# Minibinder variants against the transcriptional regulator MraZ

Target, MraZ from Bacteroidota: MTGFLGEFEATIDAKGRFLLPAGFKKQLQPEDADRFVINRGFEKCLSLYPLSSWSPLAEKINALNDFDPKTRAFKRYFLNGATLVEPDSAGRLLLPANLKEYALLEKDIVLVPAGNRMEIWNTTKYKEFFDSFSPESFSDLAAQVMGGV

Starting binder: SDDPMEFFMDEVMIPVVETGRSEEPRRKIEERLARALREEGGFAKARTYAAFLRILDELDREAAQ

Predicted complex (target, then binder):
């Protein structure tokens, strides 16, 4: 699988749910359509994994040596707050409140492909972040790699 | 692997845990970052690789304590 394609806009309803975009659902294998994991993204966003994509990663991470400080730190980074979510009968996913807060999600969100996962962004913040790249931002990104985005 | 997370596990985290060293994994991330920045539509990959460098730096700081 070459990874997900396309950017998809969605809206969060009053209960904290959003309808999975049809364009995203069309890319899923049947066994992936009903079980997902959401965790903190590496930016101010969320990562959305089909369970089949999550499980191999989680198995590798859990197999790492727990006595190693880097392993423990990475396990916290990757696993804490990870939540299994299943679409309801209308095809909506509930976003856990703590994850919505982490990613600063508001009514308008966008799902953006990132390999075998999607990222869930506040639409305005995604556009600001994407539009900030320029020749100068390229040099700044490379220089800031040690301290942040 | 073309998937950034599979790359991160296989070429970065496993080697870092096995060897205790991050210099070669960091170089591999930097190569991927540079490639992504040159690609049409490579913005999402570039952000991901930059985040991997930041994570590796944080892990190195924790291990040095």
């Amino acid at each position: 699988m070459t990874g997900f394609l396309g950017e998809f806009e969605a809206t969060i309803d009053a209960k904290g749910r959003f309808l999975l975009p049809a364009g995203f659902k069309k890319q899923l294998q049947p066994e992936d359509a009903d079980r997902f994991v959401i965790n903190r993204g590496f930016e101010k966003c969320l990562s959305l994994y089909p369970l089949s994509s999550w499980s191999p990663l989680a198995e590798k991470i859990n197999a790492l040596n727990d006595f190693d400080p880097k392993t423990r730190a990475f396990k916290r980074y990757f696993l804490n707050g990870a939540t299994l979510v299943e679409p309801d009968s209308a095809g909506r996913l509930l976003l856990p409140a703590n994850l919505k807060e982490y990613a600063l999600l508001e009514k308008d969100i966008v799902l953006v492909p990132a390999g075998n996962r999607m990222e869930i962004w506040n639409t305005t913040k995604y556009k600001e972040f994407f539009d900030s790249f320029s020749p100068e931002s390229f040099s700044d990104l490379a220089a800031q790699v040690m301290g942040g985005v | 692997s073309d998937d950034p997370m599979e790359f991160f596990m296989d070429e970065v985290m496993i080697p870092v845990v096995e060897t205790g060293r991050s210099e070669e994994p960091r170089r591999k991330i930097e190569e991927r970052l540079a490639r992504a920045l040159r690609e049409e539509g490579g913005f999402a990959k570039a952000r991901t690789y930059a985040a991997f460098l930041r994570i590796l730096d944080e892990l190195d700081r924790e291990a040095a304590q």

All structures and outcomes here come from comparing computed predictions, and none is measured.

## Trial 1

Applied to this binder, V to S at position 17 is predicted to benefit binding. In helix 1, the valine touches only target L64. The serine keeps that contact, reaches target N65 and T71, and makes a backbone hydrogen bond with N65. Nearby, binder I14 meets target L64 and binder G20 gains a backbone hydrogen bond to target K70, although binder D3 loses its bond to target N116. The smaller side chain may let this end of the helix settle closer. S17 enters the working design.

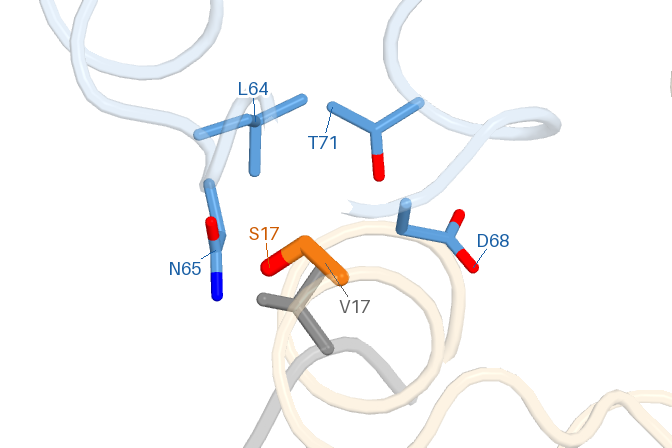
V to S at position 17, with the old side chain gray, the new one orange, and target L64, N65, D68 and T71 blue. Throughout, dashed lines are the polar contacts of just the one model drawn; the discussion ignores those that don't recur across predictions.

## Trial 2

Under M to V at position 9, predicted binding is better. This helix 1 residue keeps target K60 and I61 but gives up L64 and F74, while binder D3 regains its bond to the backbone of target N116. A compact hydrophobic side chain may fit more easily here than a long one. V9 is carried forward.

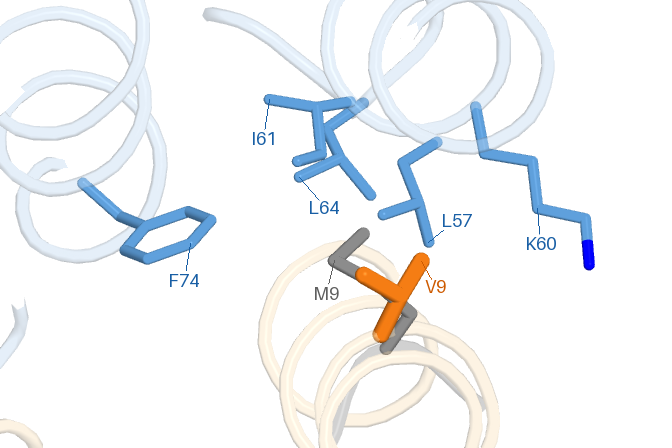
M to V at position 9, beside target L57, K60, I61, L64 and F74.

## Trial 3

Per the model, R to P at position 47 probably leaves affinity about the same. Proline, in helix 3, still rests against target F129 and F133, but the salt bridge to target E119 disappears, as does binder E30's contact with target V145. The bridge therefore seems dispensable. The working design keeps R47.

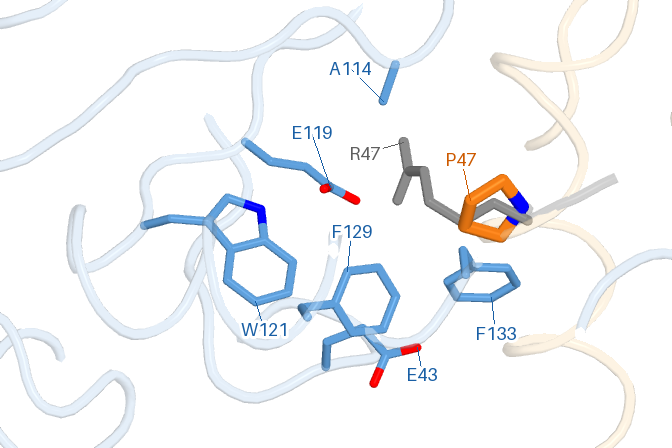
R to P at position 47, near target E119, F129 and F133.

## Trial 4

The calculations indicate that S to V at position 17 disfavors complex formation. Valine touches target L64 and T71 but loses N65, and binder G20 no longer bonds to target K70. This mirrors trial 1, and S17 stays.

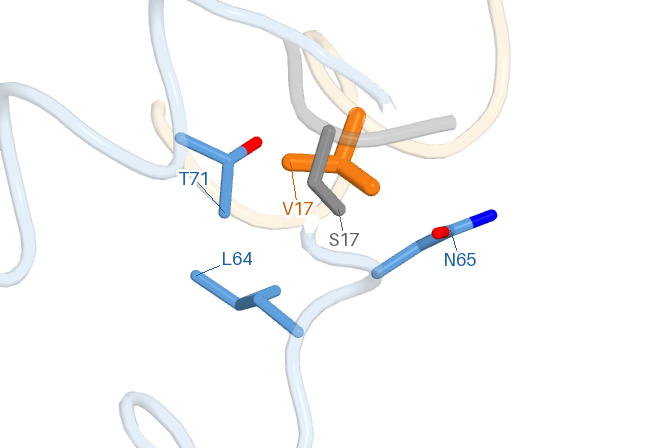
S to V at position 17, with target L64, N65 and T71.

## Trial 5

Together, F to L at position 43 and T to I at position 48 yield a binder predicted to grip the target more firmly than the working design. Both sit in helix 3. Leucine preserves the contact with target F138, and isoleucine reaches target A114, whereas threonine has no steady partner. Binder V9 also gains target L57, and binder R38 gains target M146. Added nonpolar packing may explain the improvement, but neither replacement can be credited alone. Both are carried forward.

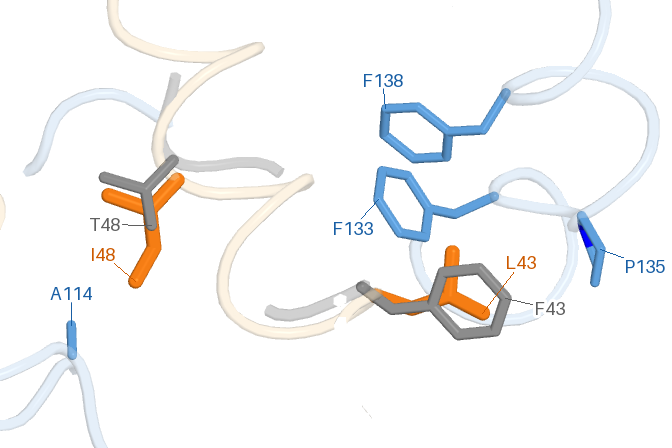
F to L at position 43 and T to I at position 48, with target A114, F133, P135 and F138.

## Trial 6

With S to F at position 17 applied, binding is expected to be greatly reduced. The ring adds target F74 to the existing L64 and T71 contacts. However, binder F8 loses target F74, and binder V16 and G20 both lose target K70. The bulky ring seems to gain its contact at its neighbors' expense. S17 stays.

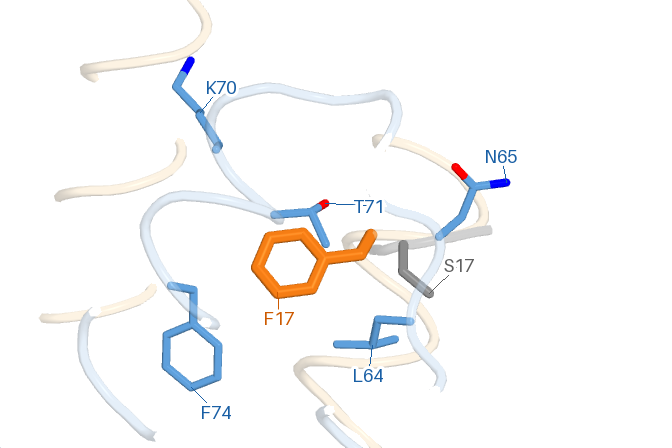
S to F at position 17, among target L64, K70, T71 and F74.

## Trial 7

In this binder, I to Y at position 48 is predicted to be detrimental to binding. Isoleucine sits against target A114, while tyrosine only grazes target P113, A114, R117 and E119. Binder D3 loses target N116 and binder M5 loses target R117, though binder L43 gains target S134. The ring may be too large to nestle against this target loop. I48 is retained.

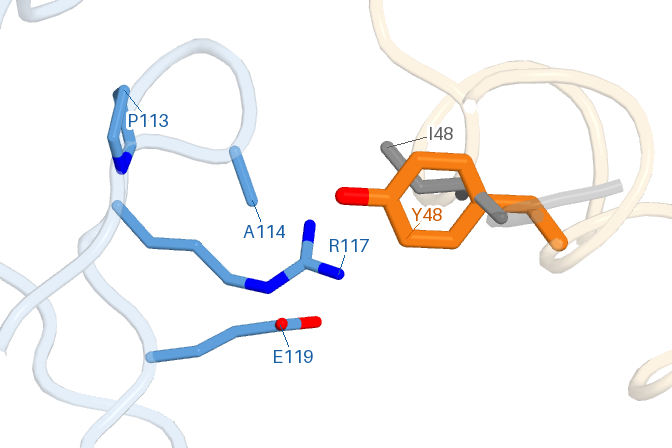
I to Y at position 48, near target P113, A114, R117 and E119.

## Trial 8

Under S to V at position 17, now alongside binder L43 and I48, modelled binding is again worse. Both side chains touch target L64 and T71, so the difference appears to lie elsewhere: binder M5, I14 and G20 lose target L57, L64 and K70, respectively. The working design is unchanged.

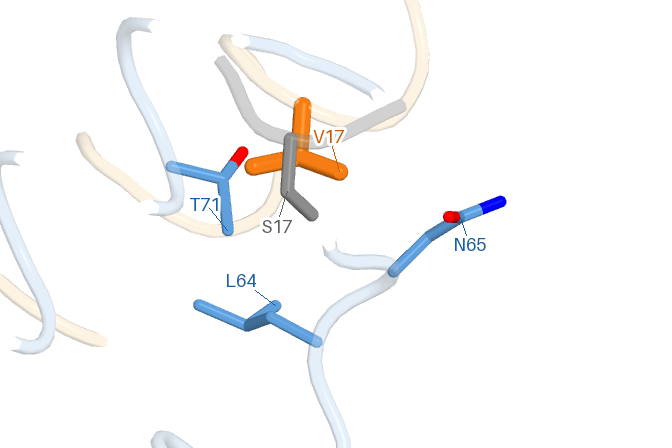
S to V at position 17, beside target L64, N65 and T71.

## Trial 9

Per the model, D to Y at position 10 with I to A at position 48 probably lowers affinity sharply. In helix 1, uncharged tyrosine trades a salt bridge with target K60 for simple packing, while the short alanine loses target A114. Binder M5, V9 and R38 also lose contacts. Either replacement could be responsible, and neither is kept.

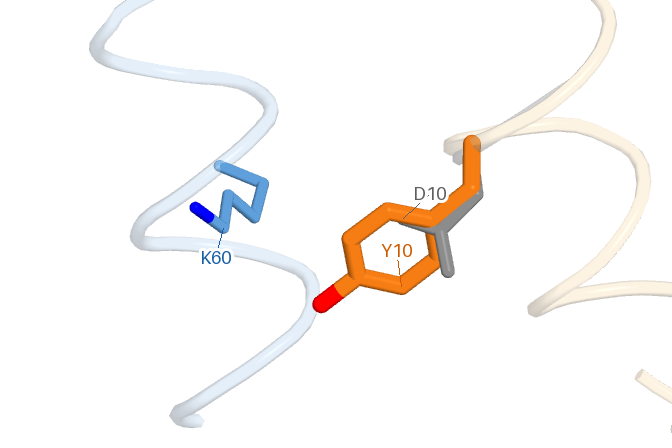
D to Y at position 10, with target K60.

## Trial 10

The calculations indicate that I to W at position 55 is roughly neutral toward complex formation. From helix 3, tryptophan keeps target Y77 and adds F42 and F74, while binder M5 loses target R117. There appears to be room for a large ring, but touching more residues brings no clear advantage. I55 stays.

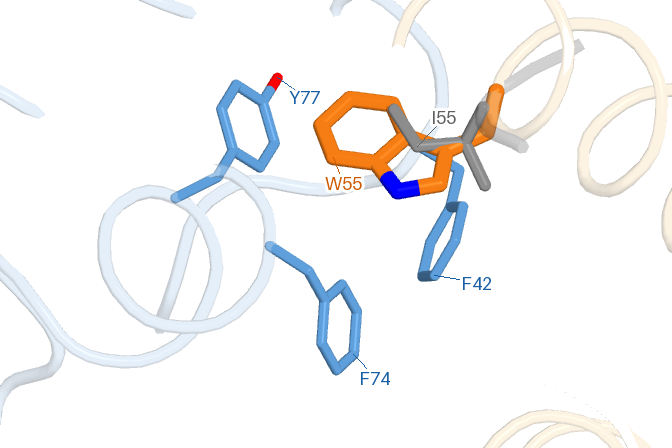
I to W at position 55, among target F42, F74 and Y77.

## Trial 11

L to Y at position 37 yields a binder expected to hold the target about as firmly as the working design. This helix 2 residue keeps target F138 and exchanges A142 for S139, apparently an even trade. L37 is retained.

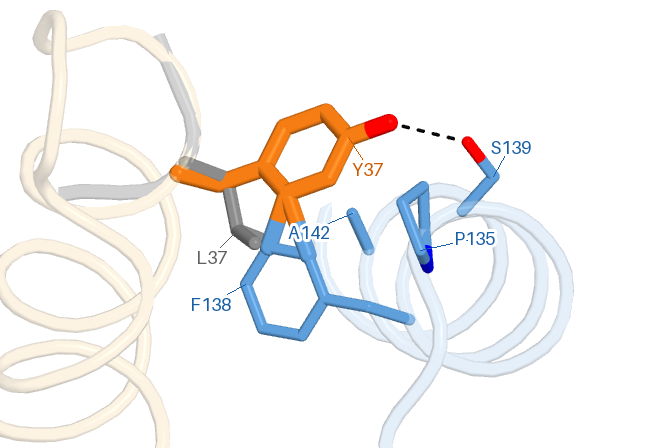
L to Y at position 37, near target F138, S139 and A142.

## Trial 12

With S to L at position 17 applied, computed binding is reduced. Leucine keeps target T71 and reaches K70 and F74, but leaves L64. Binder V16 and G20 lose target K70, and binder L59 loses target A73. Valine, phenylalanine and leucine all cost the G20 hydrogen bond, suggesting that larger hydrophobic side chains disturb the loop after helix 1. S17 stays.

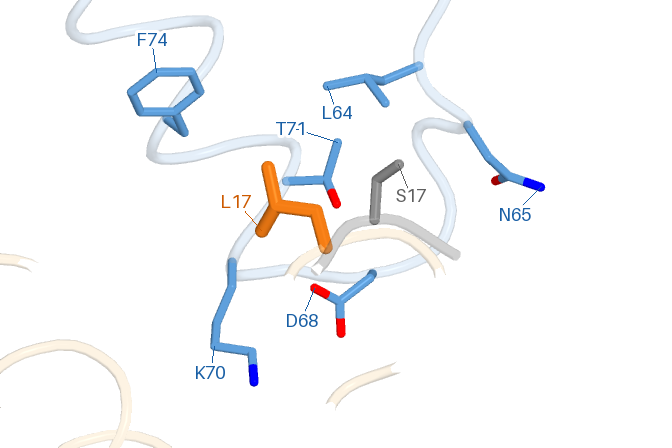
S to L at position 17, with target L64, K70, T71 and F74.

## Trial 13

Applied together, L to S at position 37 and D to Q at position 60 are predicted to be about neutral for binding. Serine only brushes target F138 and A142, and glutamine, in helix 3, retains a faint contact with target K70 in place of a salt bridge. Binder R38 also loses target M146. The contacts do not explain why these losses are tolerated. Neither replacement is adopted.

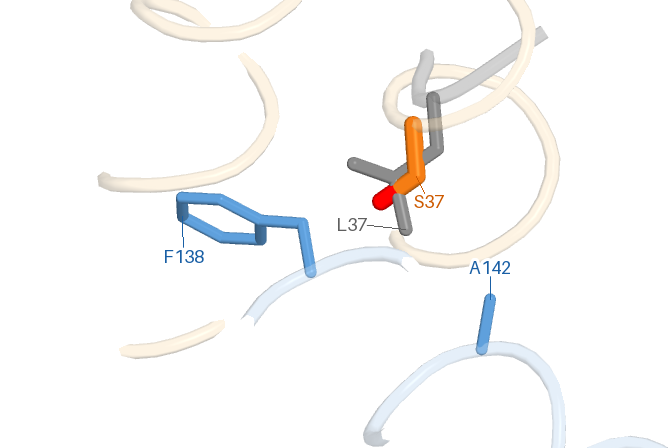
L to S at position 37, beside target F138 and A142.

## Trial 14

Under M to E at position 5, predicted binding is far worse. Methionine, in helix 1, lies against target F42, L57, F78 and R117. Glutamate forms a hydrogen bond to target Y49 and a salt bridge with R117, but loses L57 and F78. Binder D3 and I48 also lose target N116 and A114, respectively. The new polar bonds probably cannot repay the cost of putting a charge in a largely hydrophobic pocket. M5 stays.

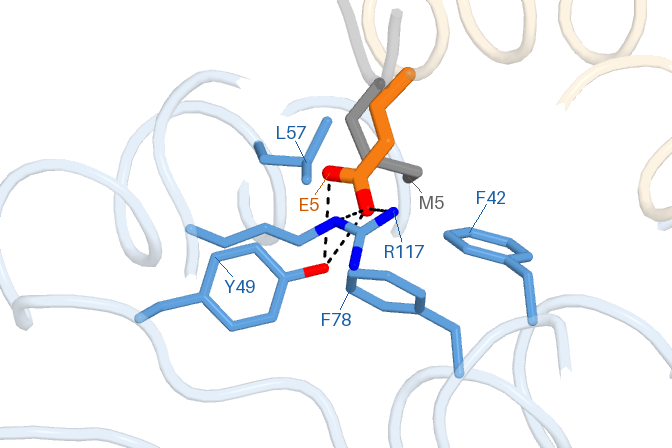
M to E at position 5, among target F42, Y49, L57, F78 and R117.

## Trial 15

Per the model, F to W at position 8 probably lowers affinity greatly. Phenylalanine, in helix 1, rests on target F74. The variant cannot be placed reliably on the target, so its contacts are unknown, and crowding by the larger ring is only a possible cause. F8 is retained.

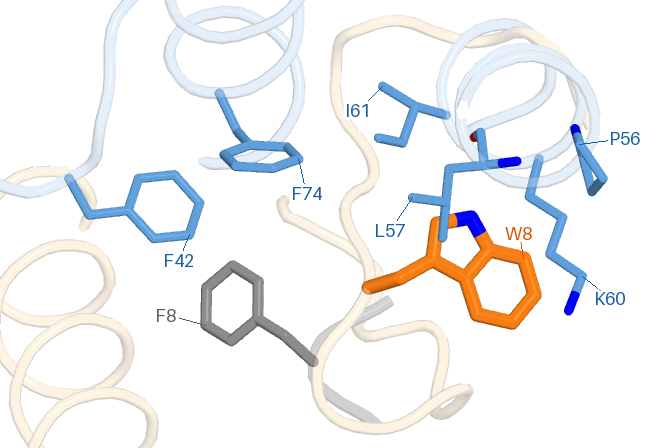
F to W at position 8, with the variant overlaid on the earlier design's pose near target F42, L57, I61 and F74.

## Trial 16

The calculations indicate that A to W at position 34 disfavors complex formation. In helix 2, tryptophan keeps target M146 and adds A142, but the binder shifts on the target. Binder V9 and M13 find new contacts, while binder M5, V9 and G20 lose target R117, L57 and K70, respectively. Bulk on one helix may thus unsettle another. A34 stays.

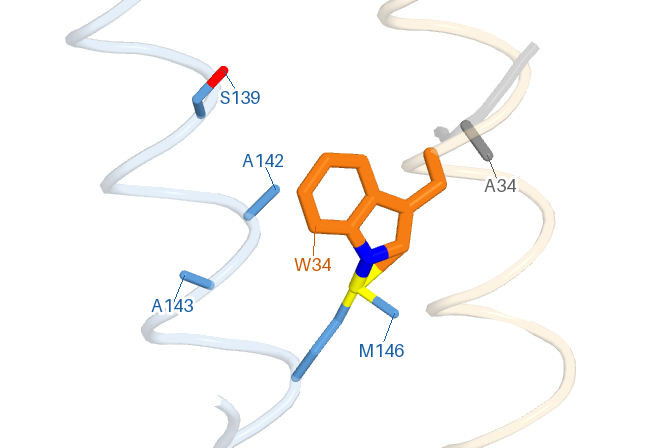
A to W at position 34, with the old binder overlaid on the new pose beside target A142 and M146.

## The overall best design

The best design carries M to V at position 9, V to S at position 17, F to L at position 43 and T to I at position 48. It is predicted to bind far better than the start, with a confidently modelled interface.

Final binder: SDDPMEFFVDEVMIPVSETGRSEEPRRKIEERLARALREEGGLAKARIYAAFLRILDELDREAAQ

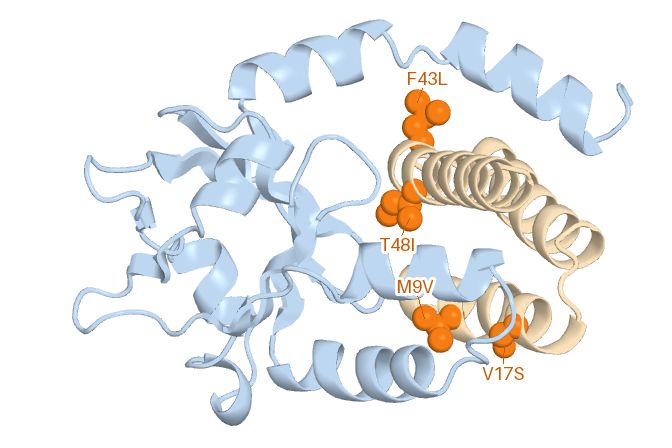
The final complex, with the target pale blue, the binder pale orange and side chains that differ from the start as orange spheres.

## What the predictions favor

The predictions favor a closely fitted helix 1. Binder position 5 suits a hydrophobic side chain against target F42, L57 and F78, position 8 phenylalanine against target F74, and position 9 a compact valine beside target K60 and I61. Position 17 suits a small serine, which goes with the bond from binder G20 to target K70. Binder D10 pairs with target K60, though its contribution is not isolated.

In helix 3, the favored pair is the medium-sized aliphatic L43 and I48, facing target F138 and A114. Binder positions 37, 47, 55 and 60 tolerate the replacements tried, even where a salt bridge is lost. The predictions argue against glutamate at position 5, tryptophan at 8 or 34, larger hydrophobic residues at 17, tyrosine at 48, and tyrosine at 10 combined with alanine at 48.